Variants of a minibinder against a Pseudomonadaceae metal-binding protein

The target was a metal-binding protein from Pseudomonadaceae: MKNTRVRLANLMLVASIALPLFQSFSHAEEQLSIDVYRDANCGCCKNWVKHMQANGFEVHDHVETNMSAVKERLGVTPHLASCHTAVVNGKFAEGHVPAEQVKELAKRSDLAGMAVPGMVVGSPGMEYGDQQQPYQVLGLTKQGAEQIVAQYPQK

The starting minibinder was: QFKSLKDEYEYIAFKNKLIEYNLNIEKLLKKGKIGEAEKVIKKMKEYFKSKKFKRYMKIFLKEQQ

A model of the two together, with the target as the first chain:
Amino acid sequence: MKNTRVRLANLMLVASIALPLFQSFSHAEEQLSIDVYRDANCGCCKNWVKHMQANGFEVHDHVETNMSAVKERLGVTPHLASCHTAVVNGKFAEGHVPAEQVKELAKRSDLAGMAVPGMVVGSPGMEYGDQQQPYQVLGLTKQGAEQIVAQYPQK
Amino acid sequence: QFKSLKDEYEYIAFKNKLIEYNLNIEKLLKKGKIGEAEKVIKKMKEYFKSKKFKRYMKIFLKEQQ
């Protein structure tokens, strides 16, 4: 009788310790948040927002009356400018940047932003049938240097 | 040929809007939606009729040469 009571107490103690450890196995994917600034009448901007949502971004959509002020404040120079300006982790994503590069930008501490200047047919949110213009995703460093981050179509 | 940094940004926005109109019109014409395309052409003409946008059109056409 003494050995049975001691064994039961030890068994209950071990079982109590093991249960909390299995509750820590939840794996939460980090969701990126992105703020998108656009004018009210931008149809392709809305399509780009859908592209970001489909790629796991939480999108905060902002309709602006003065996009020039937004671009100037965020350091988007005119030659990089597109129809909308987005911000991820304090860095600009200008125009129809593919979600793959926006995810890279979120992790890049050397860049101030990325851009697809203008409005390129076949870029995300700019799909027009089977048409595909070649384009580059440009990166702007915090020192103001431009670099090619990606080429589309991909080889 | 730009009066300010704001004017330069607005010129870029003008070019992007011109592209958007042309692509929308082309899409509608390819779908045989002639009446809808005519409405978009009318809106485009109204959008670009201001003195500022006429100036931007001159700059744009010079860049195409």

All structures and outcomes described here were computed, and none was measured in an experiment.

The first variant combined E8F, E10K, I12M and K17N in the binder's first helix. In the starting design, E8 lay against target P78, E10 grazed target S68, I12 rested on target A81, and K17 hydrogen-bonded to the backbone of target N41. With these changes, the predicted complex appeared less stable than the start, which remained the parent. The variant could not be placed reliably on the target, so the loss could not be traced to a particular contact.

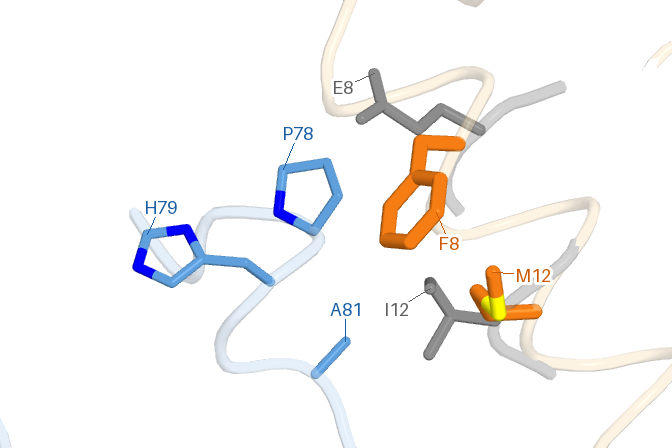
E8F and I12M overlaid on the parent's pose near target P78, H79 and A81, with old side chains gray, new ones orange and target residues blue. Throughout, dashed lines are the polar contacts of just the one model drawn; some don't hold up in repeat predictions, and the text doesn't count them.

E8I, on its own, replaced the glutamate against target P78 with a branched hydrophobic residue. Predicted affinity went down, and the change was dropped. There was no dependable pose to inspect, but glutamate may suit this spot because its methylenes can touch the proline ring while its carboxylate stays in water.

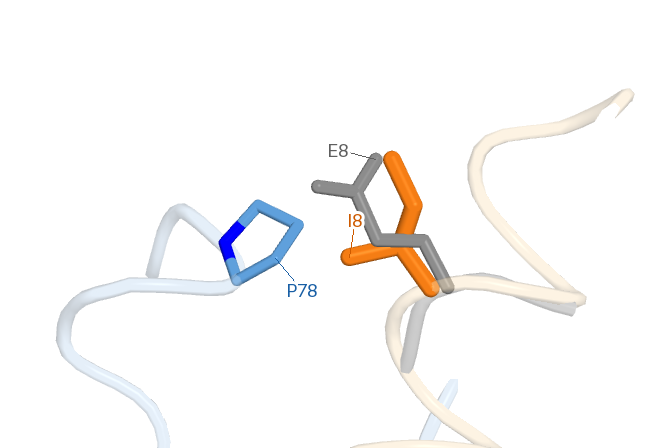
E8I overlaid on the parent's pose beside target P78.

Next came E8P, Y9F, E20K and E26D. Binder E8 touched target P78, while Y9 lay across target S68, K71, E72, V76 and P78 and hydrogen-bonded to the V76 backbone. Binder E20 bonded to the backbone of target G43, and E26 only brushed target Q131. This variant was predicted to bind worse, and the parent stayed. Its placement was uncertain and there were several suspects: proline disrupts helices, phenylalanine lacks tyrosine's hydroxyl, and lysine reverses glutamate's charge.

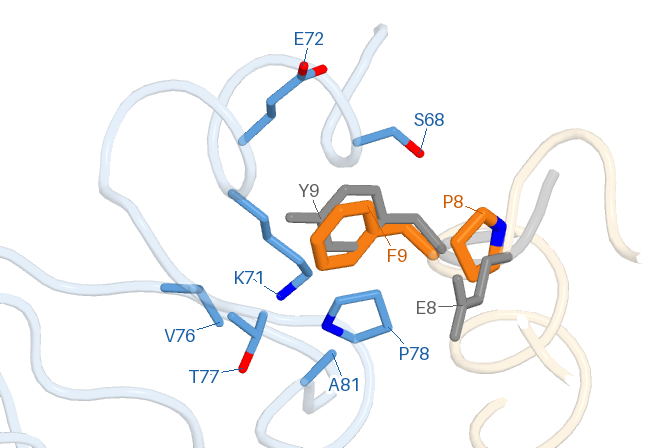
Y9F and E8P on the parent's pose, with target S68, K71, E72, V76, T77, P78 and A81.

N24D was paired with G35E. Binder N24, in the first helix, scarcely reached target Y128, and G35, in the second, had no lasting contact with the target. According to the model, the pair likely enhanced binding greatly, and this variant became the parent. D24 now hydrogen-bonded to target Y128, and binder I19 settled against target M119. A carboxylate is a good acceptor for a tyrosine hydroxyl, which offered one explanation, but replacing a helical glycine could also have steadied the fold. The two effects were not separated.

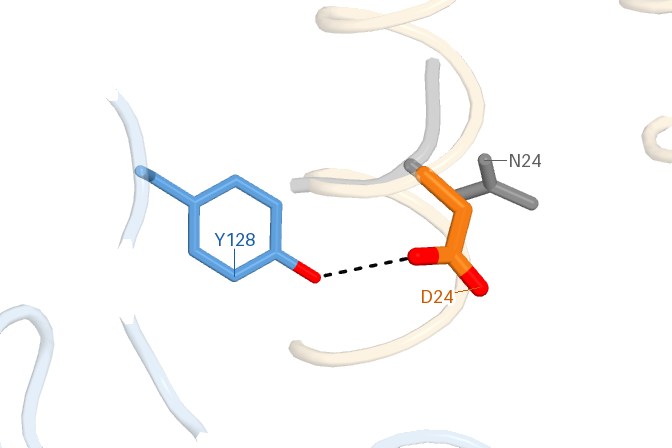
N24D beside target Y128.

I12M and E20D altered the isoleucine resting on target P78 and A81 and the glutamate bonded to the backbone of target G43. The modelled complex appeared far less stable than the parent's, so neither change was kept. M12 retained the same partners, but D20 lay against target M119 without the backbone bond. Binder D24 lost its bond to target Y128, which now met binder E26 and K30, and binder N16 picked up target S82. Aspartate may have been too short to reach the backbone, letting the helix shift, although the methionine could have contributed.

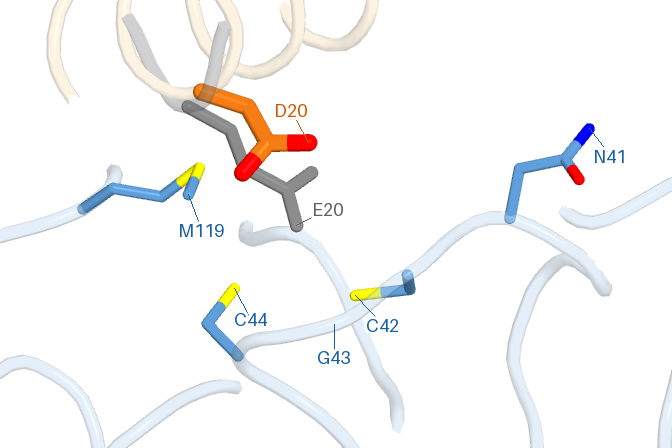
E20D among target N41, C42, G43, C44 and M119.

E8F was then made alone, putting an aromatic ring where glutamate had touched target P78. Computed affinity fell sharply, and E8 stayed. No reliable pose emerged. Aromatic rings often stack well on proline, but here that possibility apparently did not make up for losing a flexible, charged side chain.

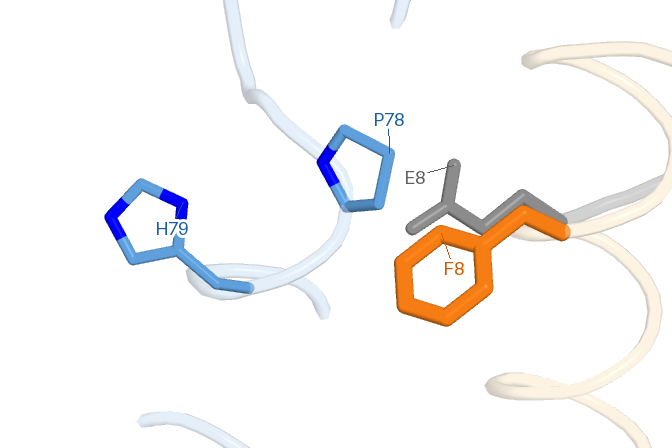
E8F overlaid on the parent's pose near target P78 and H79.

Another variant carried N16D and L29R in the first helix and E35K and E38K in the second. Of the old residues, only N16 touched the target consistently, at G118 and M119. With these changes the binder was expected to bind far worse, and they were set aside. D16 stayed on target M119 and bonded to the backbone of target C83, while target Y128 lost its bond to binder D24 and gained a contact with binder E26. The other changes made the binder considerably more positive, which might have disturbed its fold or its approach to the target, but no single change could be blamed.

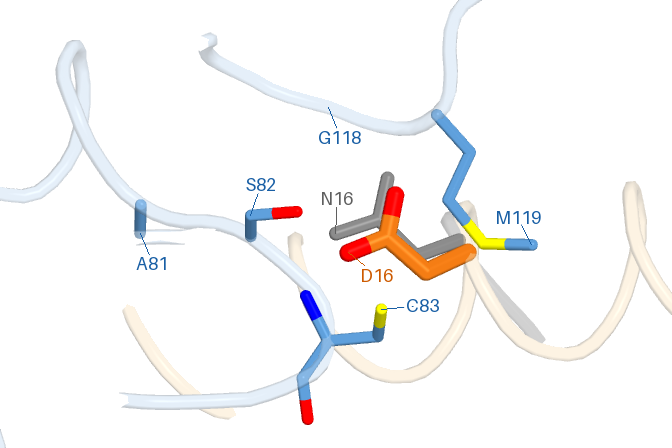
N16D with target A81, S82, C83, G118 and M119.

E8W and L23P affected opposite ends of the binding face, where E8 met target P78 and L23 lay on target V121 and Y128. The model indicated that they likely diminished binding greatly, and the parent was retained. The variant had no trustworthy placement. Tryptophan may have shared the problem of the other hydrophobic residues at position 8, and proline probably both distorted the helix and gave up leucine's packing.

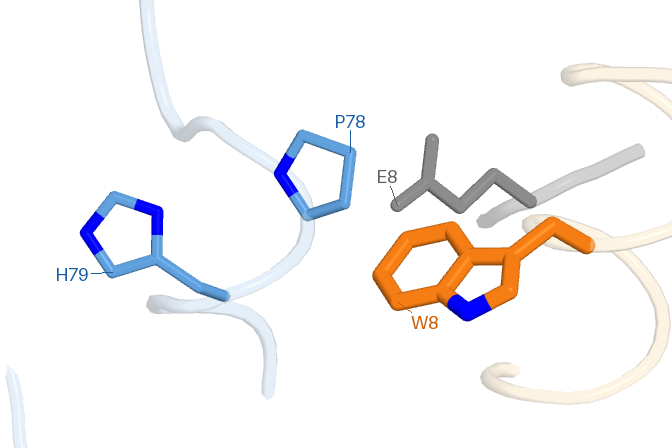
E8W overlaid on the parent's pose near target P78 and H79.

K6R, Y9Q, E20D and L23M came together. Binder K6 had skimmed target S68, and Y9 had covered target S68, K71, E72, V76, T77 and P78. Binder E20 had bonded to target G43, and L23 had touched target V121 and Y128. Carrying this set, the complex appeared far less stable in the prediction, and none of it went forward. Without a credible pose I could only suspect the loss of the broad tyrosine ring, perhaps compounded by the shorter acid at position 20.

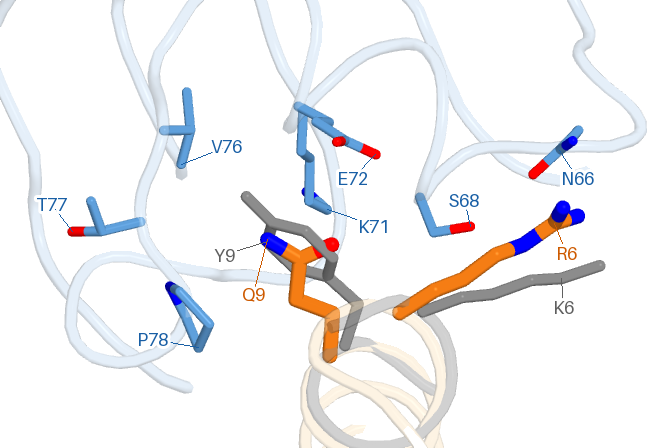
Y9Q and K6R on the parent's pose, with target N66, S68, K71, E72, V76, T77 and P78.

Y9I changed only that tyrosine, with its wide footprint and its hydrogen bond to the backbone of target V76. Predicted affinity dropped steeply, so Y9 remained. The model could not seat this variant with confidence. Hydrophobicity alone seemed insufficient here, presumably because isoleucine has neither the reach of the flat ring nor its hydroxyl.

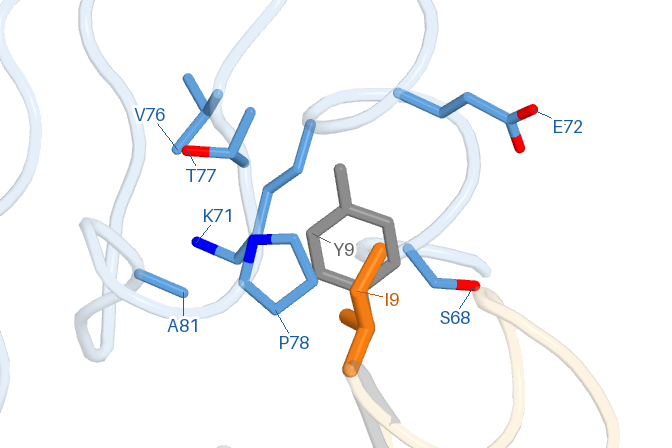
Y9I on the parent's pose, with target S68, K71, E72, V76, T77, P78 and A81.

The next set was L5F, E8D, N16Y and L23M. In the parent, L5 touched target E72 and P78, E8 touched target P78, N16 lay on target G118 and M119, and L23 lay on target V121 and Y128. The resulting binder was predicted to bind far worse and was not kept. F5 and D8 held the old contacts, and Y16 spread over target C42, C44, C83 and M119. However, M23 no longer reached target V121, binder Y9 lost its packing on target V76, and binder D24 lost its bond to target Y128. Extra bulk at the middle of the helix may have loosened both ends, though that change was not tested alone.

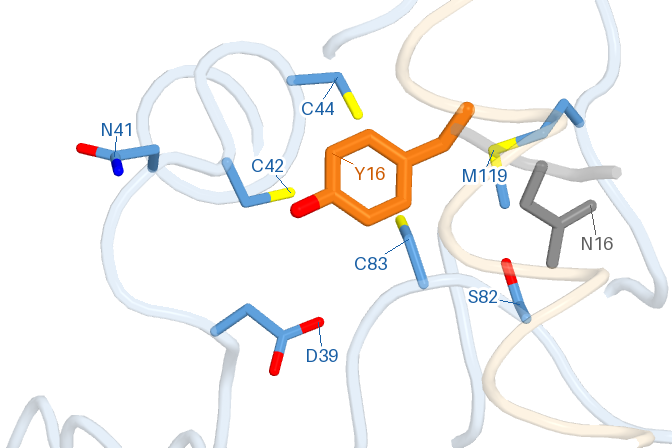
N16Y among target D39, N41, C42, C44, S82, C83 and M119.

E8A and D24F replaced the acid against target P78 and the acid hydrogen-bonded to target Y128. By the model's account, they likely weakened binding severely, and both acids were retained. A8 still touched target P78, but F24 found no stable partner on the target. Losing the bond to the tyrosine was a plausible cause, as was losing the charge at position 8.

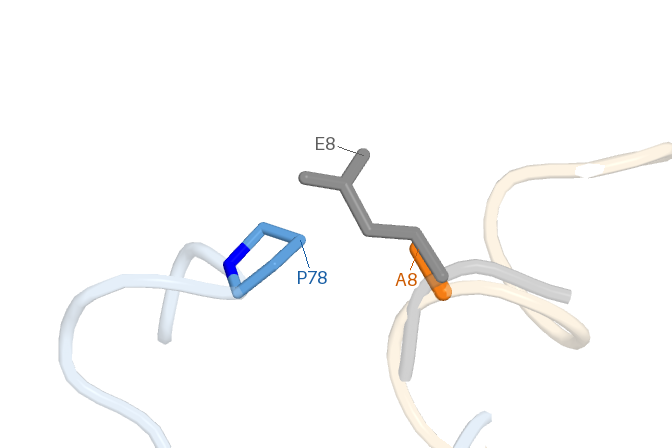
E8A beside target P78.

K27F replaced a lysine late in the first helix that made only glancing contact with target Y128. With this change the modelled complex appeared more stable, and the variant became the parent. F27 packed against target Y128, and binder E20 gained contact with target M119. As the only change, K27F could be credited, probably because its ring gave the tyrosine a broader, firmer surface than a mobile lysine had.

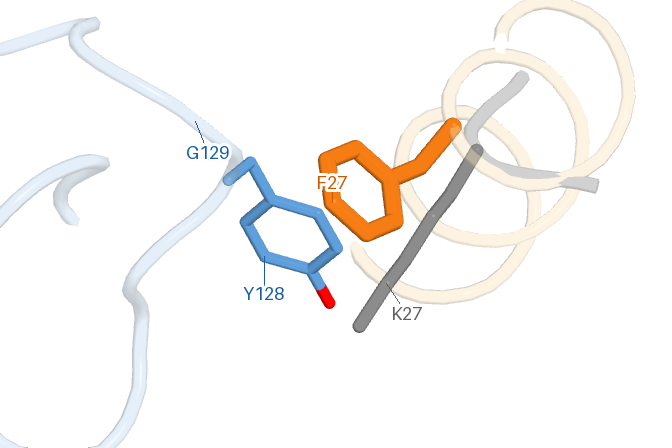
K27F with target Y128 and G129.

I12V trimmed a carbon from the side chain resting on target P78 and A81. Predicted affinity held about steady, and the parent kept I12. Valine reached the same target residues, and binder Y9 added a contact with target T77. Either branched side chain seemed large enough to cover this small patch.

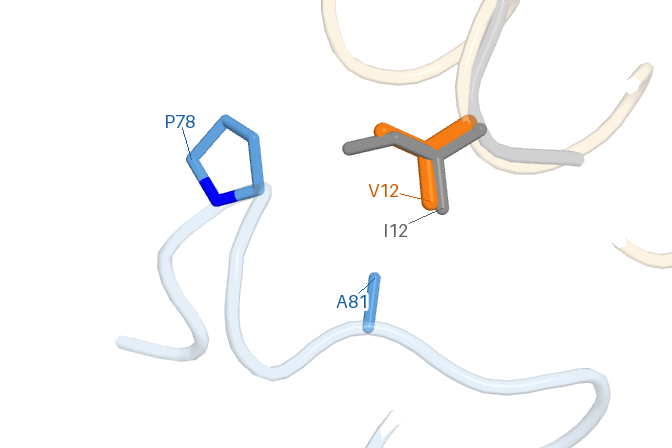
I12V against target P78 and A81.

L5W, E8F, K17S and L23Y followed. Binder L5 had touched target E72 and P78, E8 had touched target P78, K17 had bonded to the backbone of target N41, and L23 had rested on target V121 and Y128. With these made, the binder was expected to bind far worse, leaving the parent in place. No convincing pose was found. E8F had already been costly alone and may have been enough, so the result said little about the other changes.

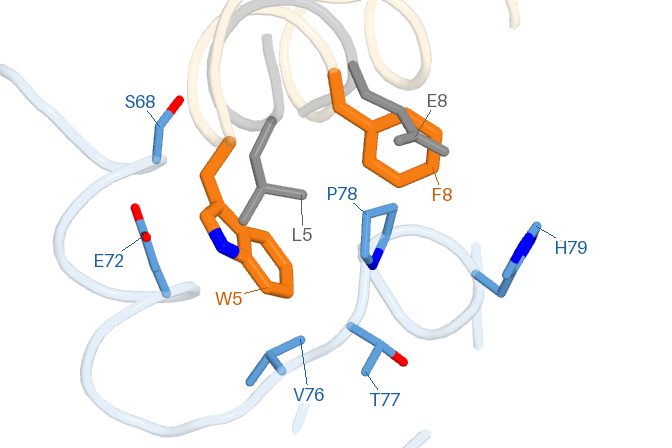
L5W and E8F on the parent's pose, with target S68, E72, V76, T77, P78 and H79.

N16D was also combined with Y47L in the second helix and F53S and F60Y in the third. Binder N16 had lain on target G118 and M119, while the others had no persistent target contact. From what the model said, this set likely enhanced binding, and it was carried forward. D16 stayed on target M119. Binder K17 exchanged its bond to target N41 for a salt bridge with target D39, and binder E20 moved its backbone bond from target G43 to C44. Binder D24 added packing on target Y128, while Y9 lost touch with target E72. These rearranged polar contacts may have helped, as may changes within the fold. Since N16D had also appeared in a much poorer variant, its own contribution remained unresolved.

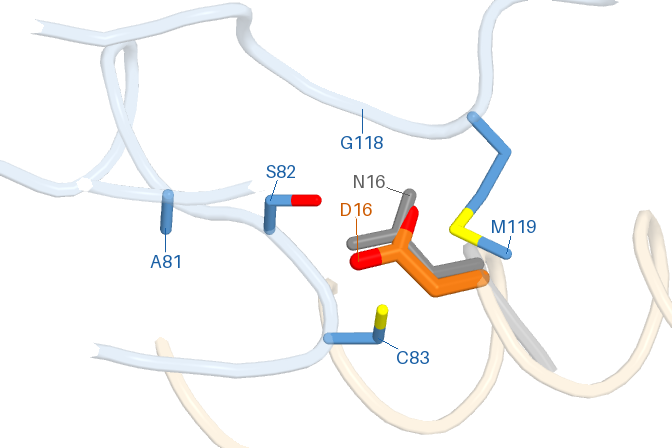
N16D near target A81, S82, C83, G118 and M119.

That variant was the best overall, with a confidently modelled interface and far better predicted binding than the start. It carried N16D, N24D, K27F, G35E, Y47L, F53S and F60Y: QFKSLKDEYEYIAFKDKLIEYNLDIEFLLKKGKIEEAEKVIKKMKELFKSKKSKRYMKIYLKEQQ

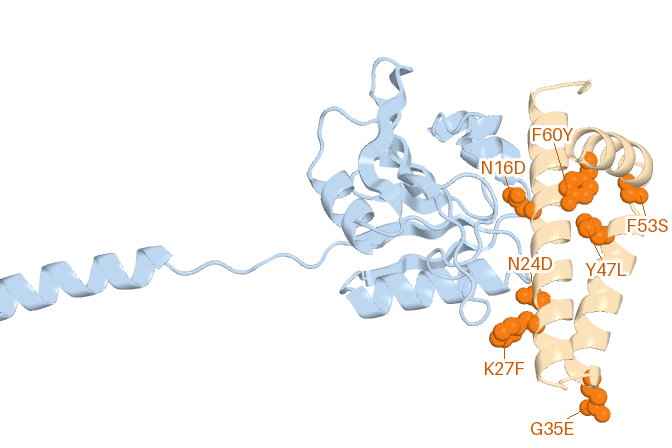
The whole final complex, with the target pale blue, the binder pale orange and side chains that differ from the start as orange spheres.

Taken together, the predictions favored a binder with one helix running from target P78, past M119, to Y128. At the P78 end they favored binder L5, glutamate at position 8, isoleucine or valine at 12, and tyrosine at 9, packing broadly and bonding to the backbone of target V76. In the middle, the best design set D16 and I19 against target M119, paired K17 with target D39, and used the length of E20 to reach the target backbone. At the far end, the predictions favored surrounding target Y128 with leucine at binder position 23, a hydrogen-bonding aspartate at 24 and phenylalanine at 27.

The clearest things to avoid, each predicted from single changes, were isoleucine or phenylalanine in place of binder E8 and isoleucine in place of Y9. Proline in the binding helix, a shorter or positive residue at 20, and bulky rings at 16 or 24 also looked unfavorable, although these were seen only alongside other changes.